The binder covered a largely hydrophobic surface of the bacterial endoribonuclease YoeB, where a helix lies beside an isoleucine-rich strand and charged side chains line the rim. All structures and binding outcomes described here were computed by a model, and none was measured experimentally.

Target sequence: MGKIRQKIYRKIVELIKDIDRSPFLGLGKPEPLKYELSGFWSRRINDEHRLVYQVTDTEIVIIACKYHYAE

Starting nanobody: QVQLVESGGGLVQAGDSLRVSCAGSGFNFSFYNIGWFRQAPGKEREFVASIILNVVTLYADSVRGRFTISRDNAESMMYLQMNSLKPEDTAVYYCAAWKFSIKNGGLSIAYDYWGQGTQVTVSS

Predicted complex (target, then binder):
């Protein structure tokens, strides 16, 4: 349990640093999102999860990334 | 108007279970990290549980194995199932929602909202 969460945590930290260096290119297959999410981008965390972020003139805001929620 | 409203608190006996809920409105609930915090009388508010970026679930050591956090983004709801309650779990429980921004290569709290709290009292 803790080891799986540690792996996901380490990947998120890695992506955040890469996004800070290069918001639109780099790790995790950066892709722009469309329609109501125009201005938002995604990076892959793993097969099931994407990290979604918004790039504005003044900041990069990290958005929740999971599209499928299980209880 | 952004609101977080907790419900489901009450008085229970040690060993009982209780489920508290948090309803969000006025914002896109699925874009936020969510969590539960609690404050006992005379103590500082402490972290209980959170779901970060919809993928990472974190618990305080004092509740691990007894409490379960969950969310339903379609209904803009968050829940905390509390099992094997102890008198030391007595507190006002607050739900919170927040975003992170990137600052100096790390994460910073950008936006946060808090509910008014719901009282949980566990008698011995």
């Amino acid at each position: 349990m803790g080891k799986i969460r540690q792996k996901i945590y380490r990947k998120i930290v890695e992506l955040i640093k890469d996004i800070d260096r290069s918001p639109f290119l780099g790790l995790g297959k950066p892709e722009p999102l469309k329609y109501e999410l125009s201005g938002f981008w995604s990076r892959r965390i793993n097969d099931e999860h994407r990290l979604v972020y918004q790039v504005t003139d003044t900041e990069i805001v990290i958005i929740a990334c999971k599209y499928h929620y299980a209880e | 108007q952004v609101q977080l409203v907790e419900s489901g608190g009450g008085l229970v006996q040690a060993g009982d279970s209780l489920r508290v809920s948090c309803a969000g409105s006025g914002f896109n609930f699925s874009f936020y990290n969510i969590g539960w915090f609690r404050q006992a009388p005379g103590k500082e508010r402490e972290f209980v549980a959170s779901i970060i970026l919809n993928v990472v679930t974190l618990y305080a050591d004092s509740v691990r194995g007894r409490f379960t956090i969950s969310r339903d983004n379609a209904e803009s709801m968050m829940y905390l199932q509390m099992n094997s309650l102890k008198p030391e779990d007595t507190a006002v429980y607050y739900c919170a929602a927040w975003k992170f921004s990137i600052k100096n290569g790390g994460l910073s709290i950008a936006y946060d909202y808090w509910g008014q709290g719901t009282q949980v009292t566990v008698s011995s």

Numbering is sequential along each chain, with no antibody scheme, and residues belong to the binder unless assigned to the target. Initially, Phe100 and Ile102 in CDR3 formed backbone hydrogen bonds with target Ile62 and Ile60. In CDR2, Leu53 and Val55 met target Ile12 and Ile8, while Phe31 in CDR1 rested on target Leu37 and Ile63.

The first mutant changed asparagine 54 to arginine and isoleucine 102 to leucine, and predicted affinity decreased. Asn54 in CDR2 had lain against target Ala64 and Lys66, and Ile102 had bridged the target's helix and strand. The mutant could not be placed reliably, leaving no new contacts to explain the loss.

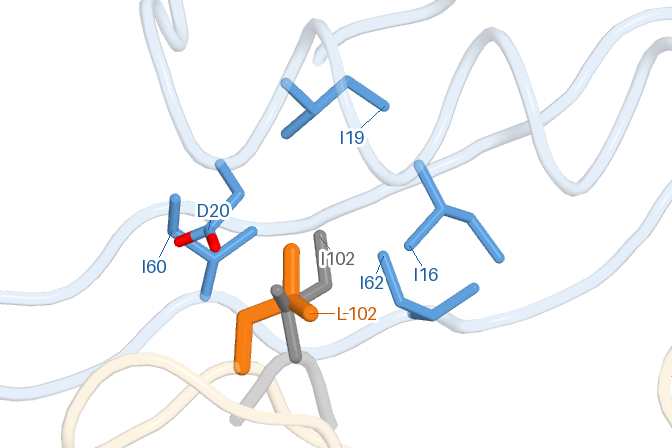
Isoleucine 102 to leucine, with the old side chain in gray, the new one in orange, and target Ile16, Ile19, Asp20, Ile60 and Ile62 in blue. The close-ups each come from a single predicted structure, whose polar contacts are dashed; the description keeps to bonds found in a majority of the models.

Changing phenylalanine 31 to isoleucine and threonine 57 to glutamine was disfavored by the calculation. The aromatic ring covering target Leu37 and Ile63 was removed, whereas Thr57 in CDR2 had only grazed target Arg5. The ring may have mattered more, but the new binding geometry was too uncertain to tell.

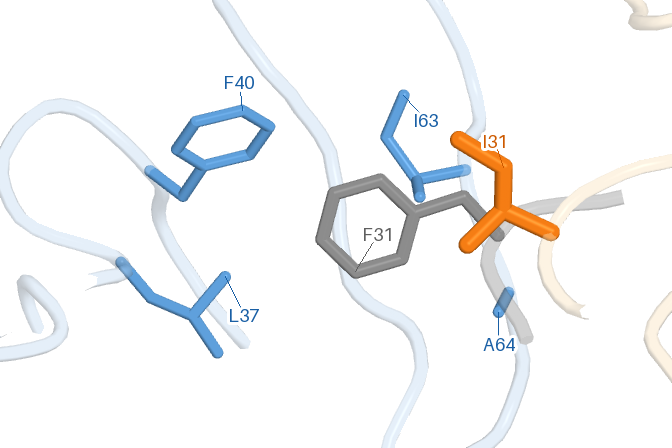
Phenylalanine 31 to isoleucine, beside target Leu37, Phe40 and Ile63.

With isoleucine 102 to leucine and tyrosine 111 to aspartate, the nanobody was less likely to bind, by the model. Tyr111 in CDR3 had hydrogen-bonded to target Glu59 and leaned on target Val61. Aspartate might repel that glutamate, though no dependable structure emerged to check this.

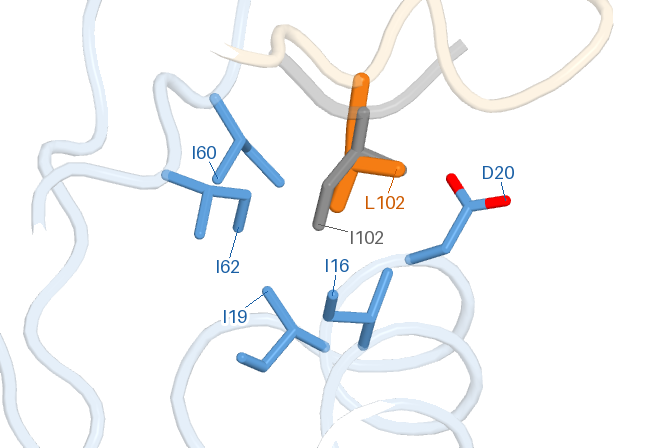
Isoleucine 102 to leucine, among target Ile16, Asp20, Ile60 and Ile62.

Phenylalanine 100 to histidine, with serine 101 to threonine, left predicted affinity about the same. His100 kept the backbone bond to target Ile62 but lost the packing there, while Thr101 gained contact with target Val61. CDR2 also loosened from target Ala64 and His49. The starting nanobody remained the best design so far.

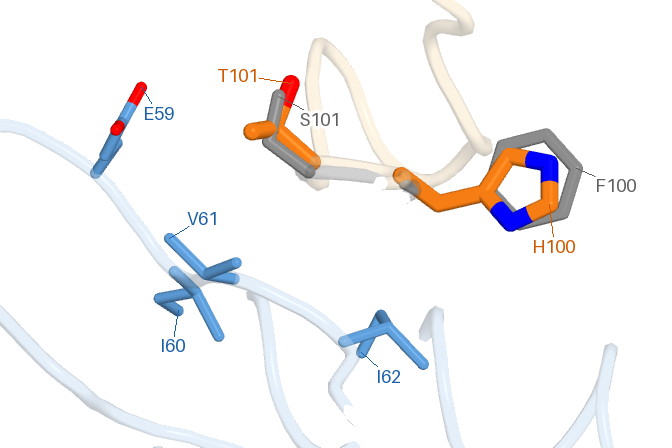
Phenylalanine 100 to histidine and serine 101 to threonine, along target Glu59 to Ile62.

The next substitutions were serine 101 to valine and lysine 103 to arginine, and the modelled interaction got stronger. Val101 settled against target Glu59 and Val61, which serine had only brushed. Arg103 formed a salt bridge with target Glu59, where lysine had lacked a stable partner, and Leu53 gained a backbone bond to target Cys65. Either substitution could have been responsible, and both were carried forward.

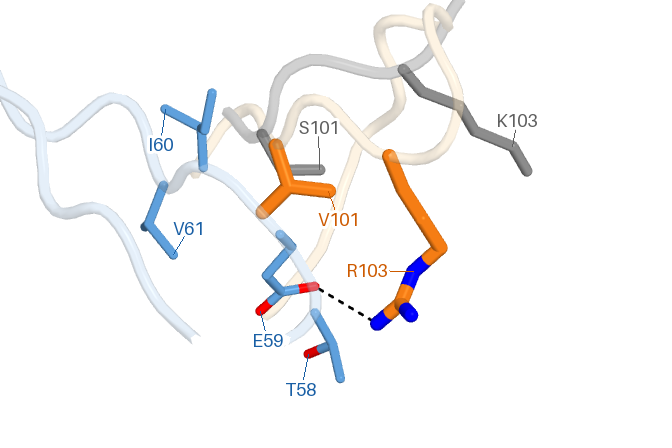
Serine 101 to valine and lysine 103 to arginine, near target Glu59 and Val61.

Valine 56 to isoleucine, with arginine 103 to glutamate, had a neutral predicted effect and was not kept. The salt bridge vanished, but Ile56 in CDR2 reached target Tyr9, and CDR3 gained contacts with target Ile16, Ile19 and Asp20. Perhaps these compensated, or the bridge contributed little.

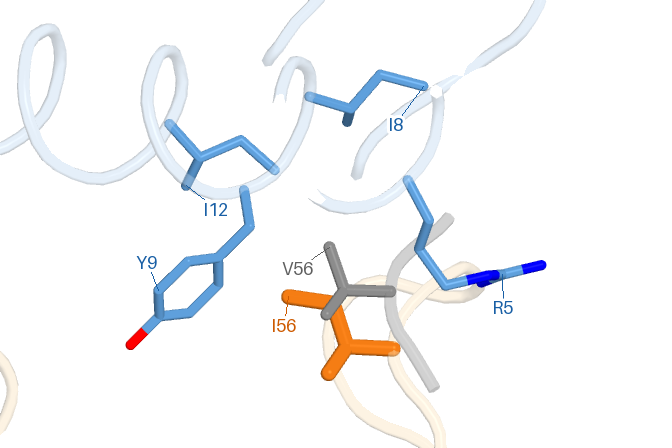
Valine 56 to isoleucine, facing target Ile8, Tyr9 and Ile12.

For arginine 103 to tyrosine and tyrosine 111 to glutamine, predicted affinity decreased sharply. Tyr103 only skimmed target Thr58 and Glu59, and Gln111 lost tyrosine's hold on target Glu59 and Val61. Removing the salt bridge and the hydrogen bond to the same carboxylate plausibly explained the size of the drop.

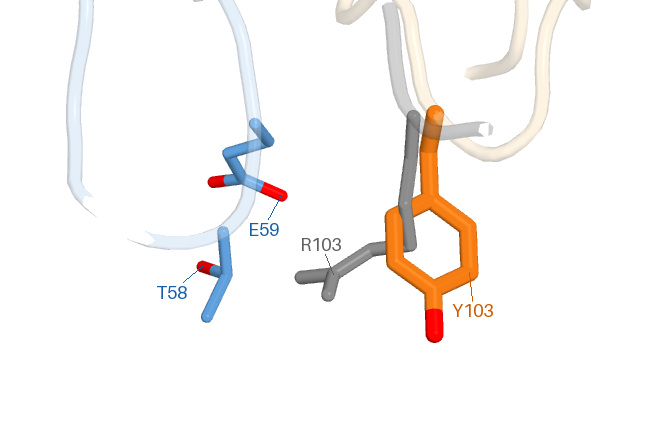
Arginine 103 to tyrosine, beside target Thr58 and Glu59.

The calculation was indifferent to valine 101 to threonine with glycine 106 to arginine. Thr101, shaped like valine but more polar, held target Val61 and released target Glu59. Arg106 hardly reached target Ile16, although Leu107 now lay against it and Gly105 bonded to target Asp20. Neither substitution was retained.

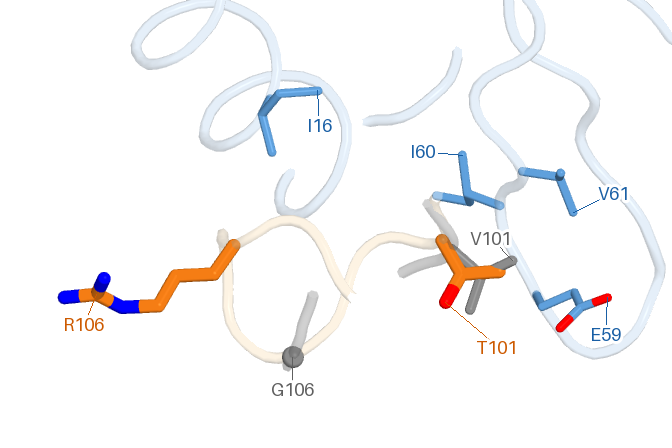
Valine 101 to threonine and glycine 106 to arginine, with target Ile16, Glu59 and Val61.

After threonine 57 to tyrosine and glycine 105 to valine, the modelled interaction was essentially unchanged. The new ring lay against target Arg5, while Val105 lost glycine's faint contact with target Asp20. These peripheral changes may have been minor or offsetting, and were not kept.

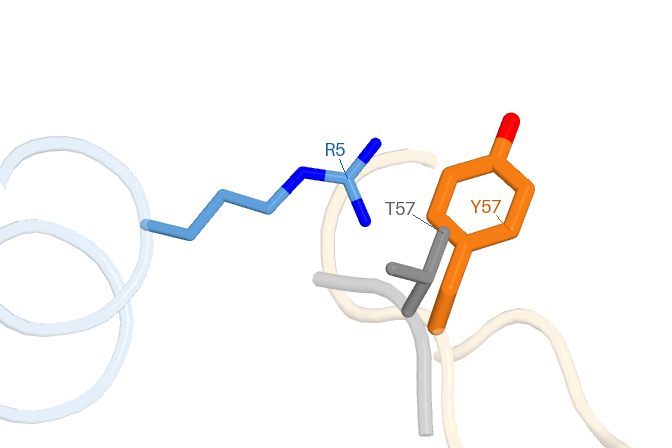
Threonine 57 to tyrosine, next to target Arg5.

Valine 56 to tryptophan, with isoleucine 102 to serine, had a negative predicted effect. Trp56 spread across target Arg5, Ile8, Tyr9 and Ile12. Ser102 kept the backbone bond and hydrogen-bonded to target Asp20, but gave up packing against target Ile16 and Ile60. A small polar side chain probably left that hydrophobic site underfilled, though tryptophan's bulk could also have hurt.

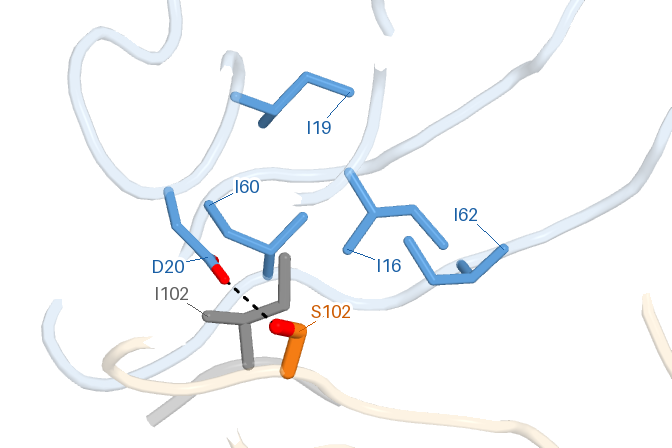
Isoleucine 102 to serine, among target Ile16, Asp20 and Ile60.

The mutant carrying valine 101 to arginine and isoleucine 102 to leucine gave a weaker modelled interaction. Arg101 formed a salt bridge with target Glu59 but left target Val61, and Tyr111 lost its hydrogen bond to that glutamate, suggesting competition. Leu102 preserved isoleucine's contacts. Every mutant containing it fared worse, yet it was never tested alone.

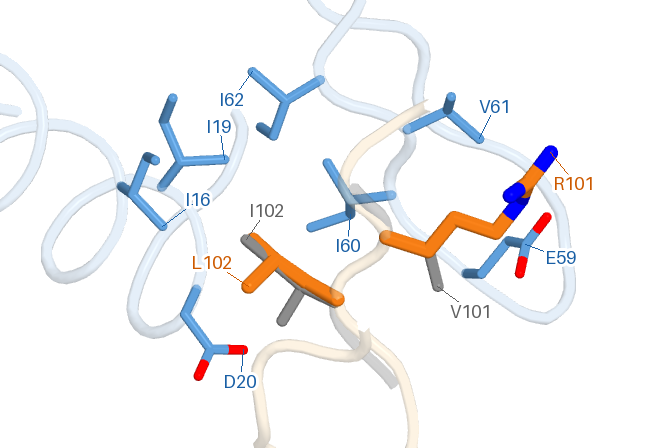
Valine 101 to arginine and isoleucine 102 to leucine, with target Ile16, Glu59, Ile60 and Val61.

Pairing arginine 103 to tyrosine with glycine 105 to tyrosine made binding less likely, by the model. The salt bridge to target Glu59 disappeared again, and Tyr105 engaged target Asp20 no better than glycine had. Neither ring appeared to offer anything in return.

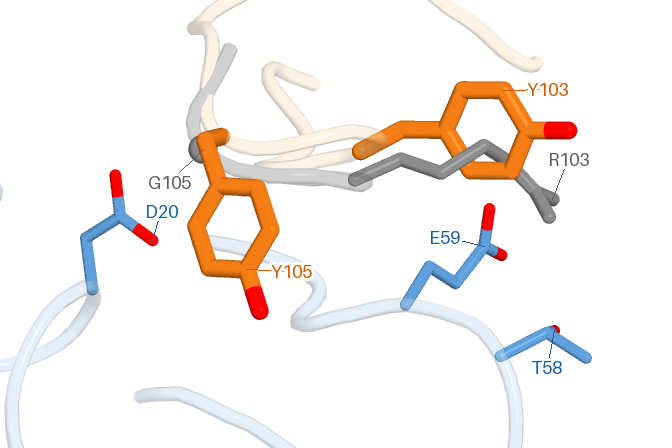
Arginine 103 to tyrosine and glycine 105 to tyrosine, near target Asp20, Thr58 and Glu59.

With asparagine 54 to tryptophan and glycine 106 to histidine, predicted affinity held steady. Trp54 traded a hydrogen bond to the backbone of target Cys65 for packing against target Ala64 and Lys66. His106 merely brushed target Ile16, while other CDR3 residues gained helix contacts and Arg103 packed less against target Glu59. The pair was set aside.

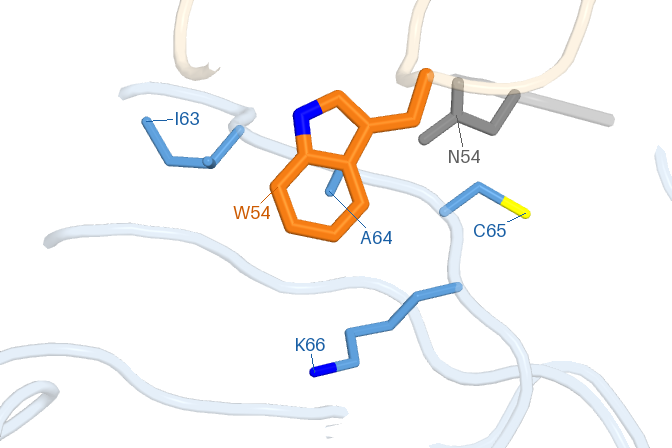
Asparagine 54 to tryptophan, beside target Ala64, Cys65 and Lys66.

Phenylalanine 31 to tyrosine, valine 56 to leucine and leucine 58 to asparagine were together favored by the calculation. The longer Leu56 fitted against target Ile8, Tyr9 and Ile12. Asn58 hydrogen-bonded to target Arg5, which Leu58 had not engaged, and the Thr57 backbone did likewise. Tyr31 kept target Ile63 but lost target Leu37 and Phe40, so the gain probably arose in CDR2. This mutant became the best design so far.

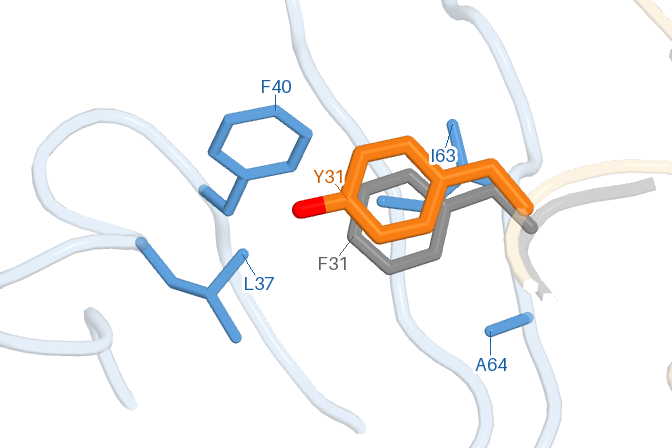
Phenylalanine 31 to tyrosine, near target Leu37, Phe40, Ile63 and Ala64.

On adding valine 55 to isoleucine and lysine 99 to leucine, predicted affinity increased. Ile55 retained target Ile8 and His49 but lost target Cys65, and Leu99 in CDR3 retained target Ile63 but lost target Val61. Although Ile102 gained target Ile19, the contacts did not clearly explain the improvement. Removing a charge from a hydrophobic surface may have helped. Both substitutions were kept.

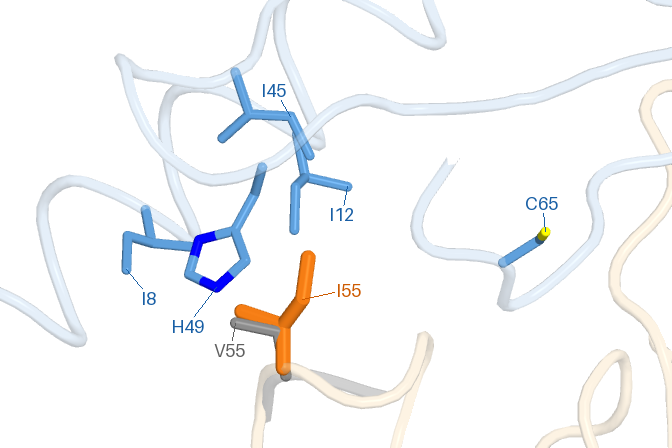
Valine 55 to isoleucine, among target Ile8, His49 and Cys65.

For phenylalanine 100 to leucine and glycine 106 to proline, the predicted effect was negative. Leu100 maintained the backbone bond to target Ile62, and Pro106 lost glycine's slight contact with target Asp20. Leu56, Val101 and Ile102 slipped from target Ile8, Glu59 and Ile19, respectively. Proline's rigid backbone may have distorted CDR3, though loss of the aromatic ring could also have counted.

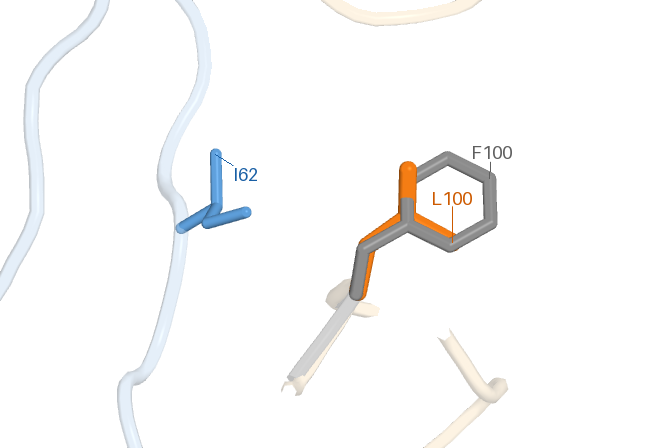
Phenylalanine 100 to leucine, beside target Ile62.

The best design overall carried Tyr31, Ile55, Leu56, Asn58, Leu99, Val101 and Arg103, and the calculation favored it by a wide margin over the starting nanobody.

Final sequence: QVQLVESGGGLVQAGDSLRVSCAGSGFNFSYYNIGWFRQAPGKEREFVASIILNILTNYADSVRGRFTISRDNAESMMYLQMNSLKPEDTAVYYCAAWLFVIRNGGLSIAYDYWGQGTQVTVSS

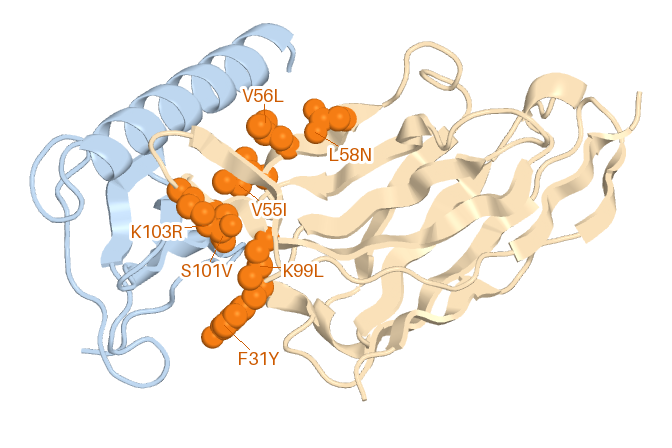
The final complex, with the target in pale blue, the binder in pale orange and the substituted side chains as orange spheres.

Against this target, the predictions favored a CDR3 whose backbone at positions 100 and 102 paired with target Ile62 and Ile60, with Ile102 filling the space between helix and strand. They favored aliphatic side chains at 53, 55 and 56 against the helix and at 99 and 101 along the strand, with an aromatic ring at 31 over target Ile63. At the rim, the preferred partners were polar: Asn58 for target Arg5, and Arg103 and Tyr111 for target Glu59.

The changes to avoid, by the model, were replacing Ile102 or Tyr111, putting tyrosine at 103, and possibly putting isoleucine at 31, arginine at 101 or proline at 106. Because substitutions always came in groups, each of these preferences remained an inference.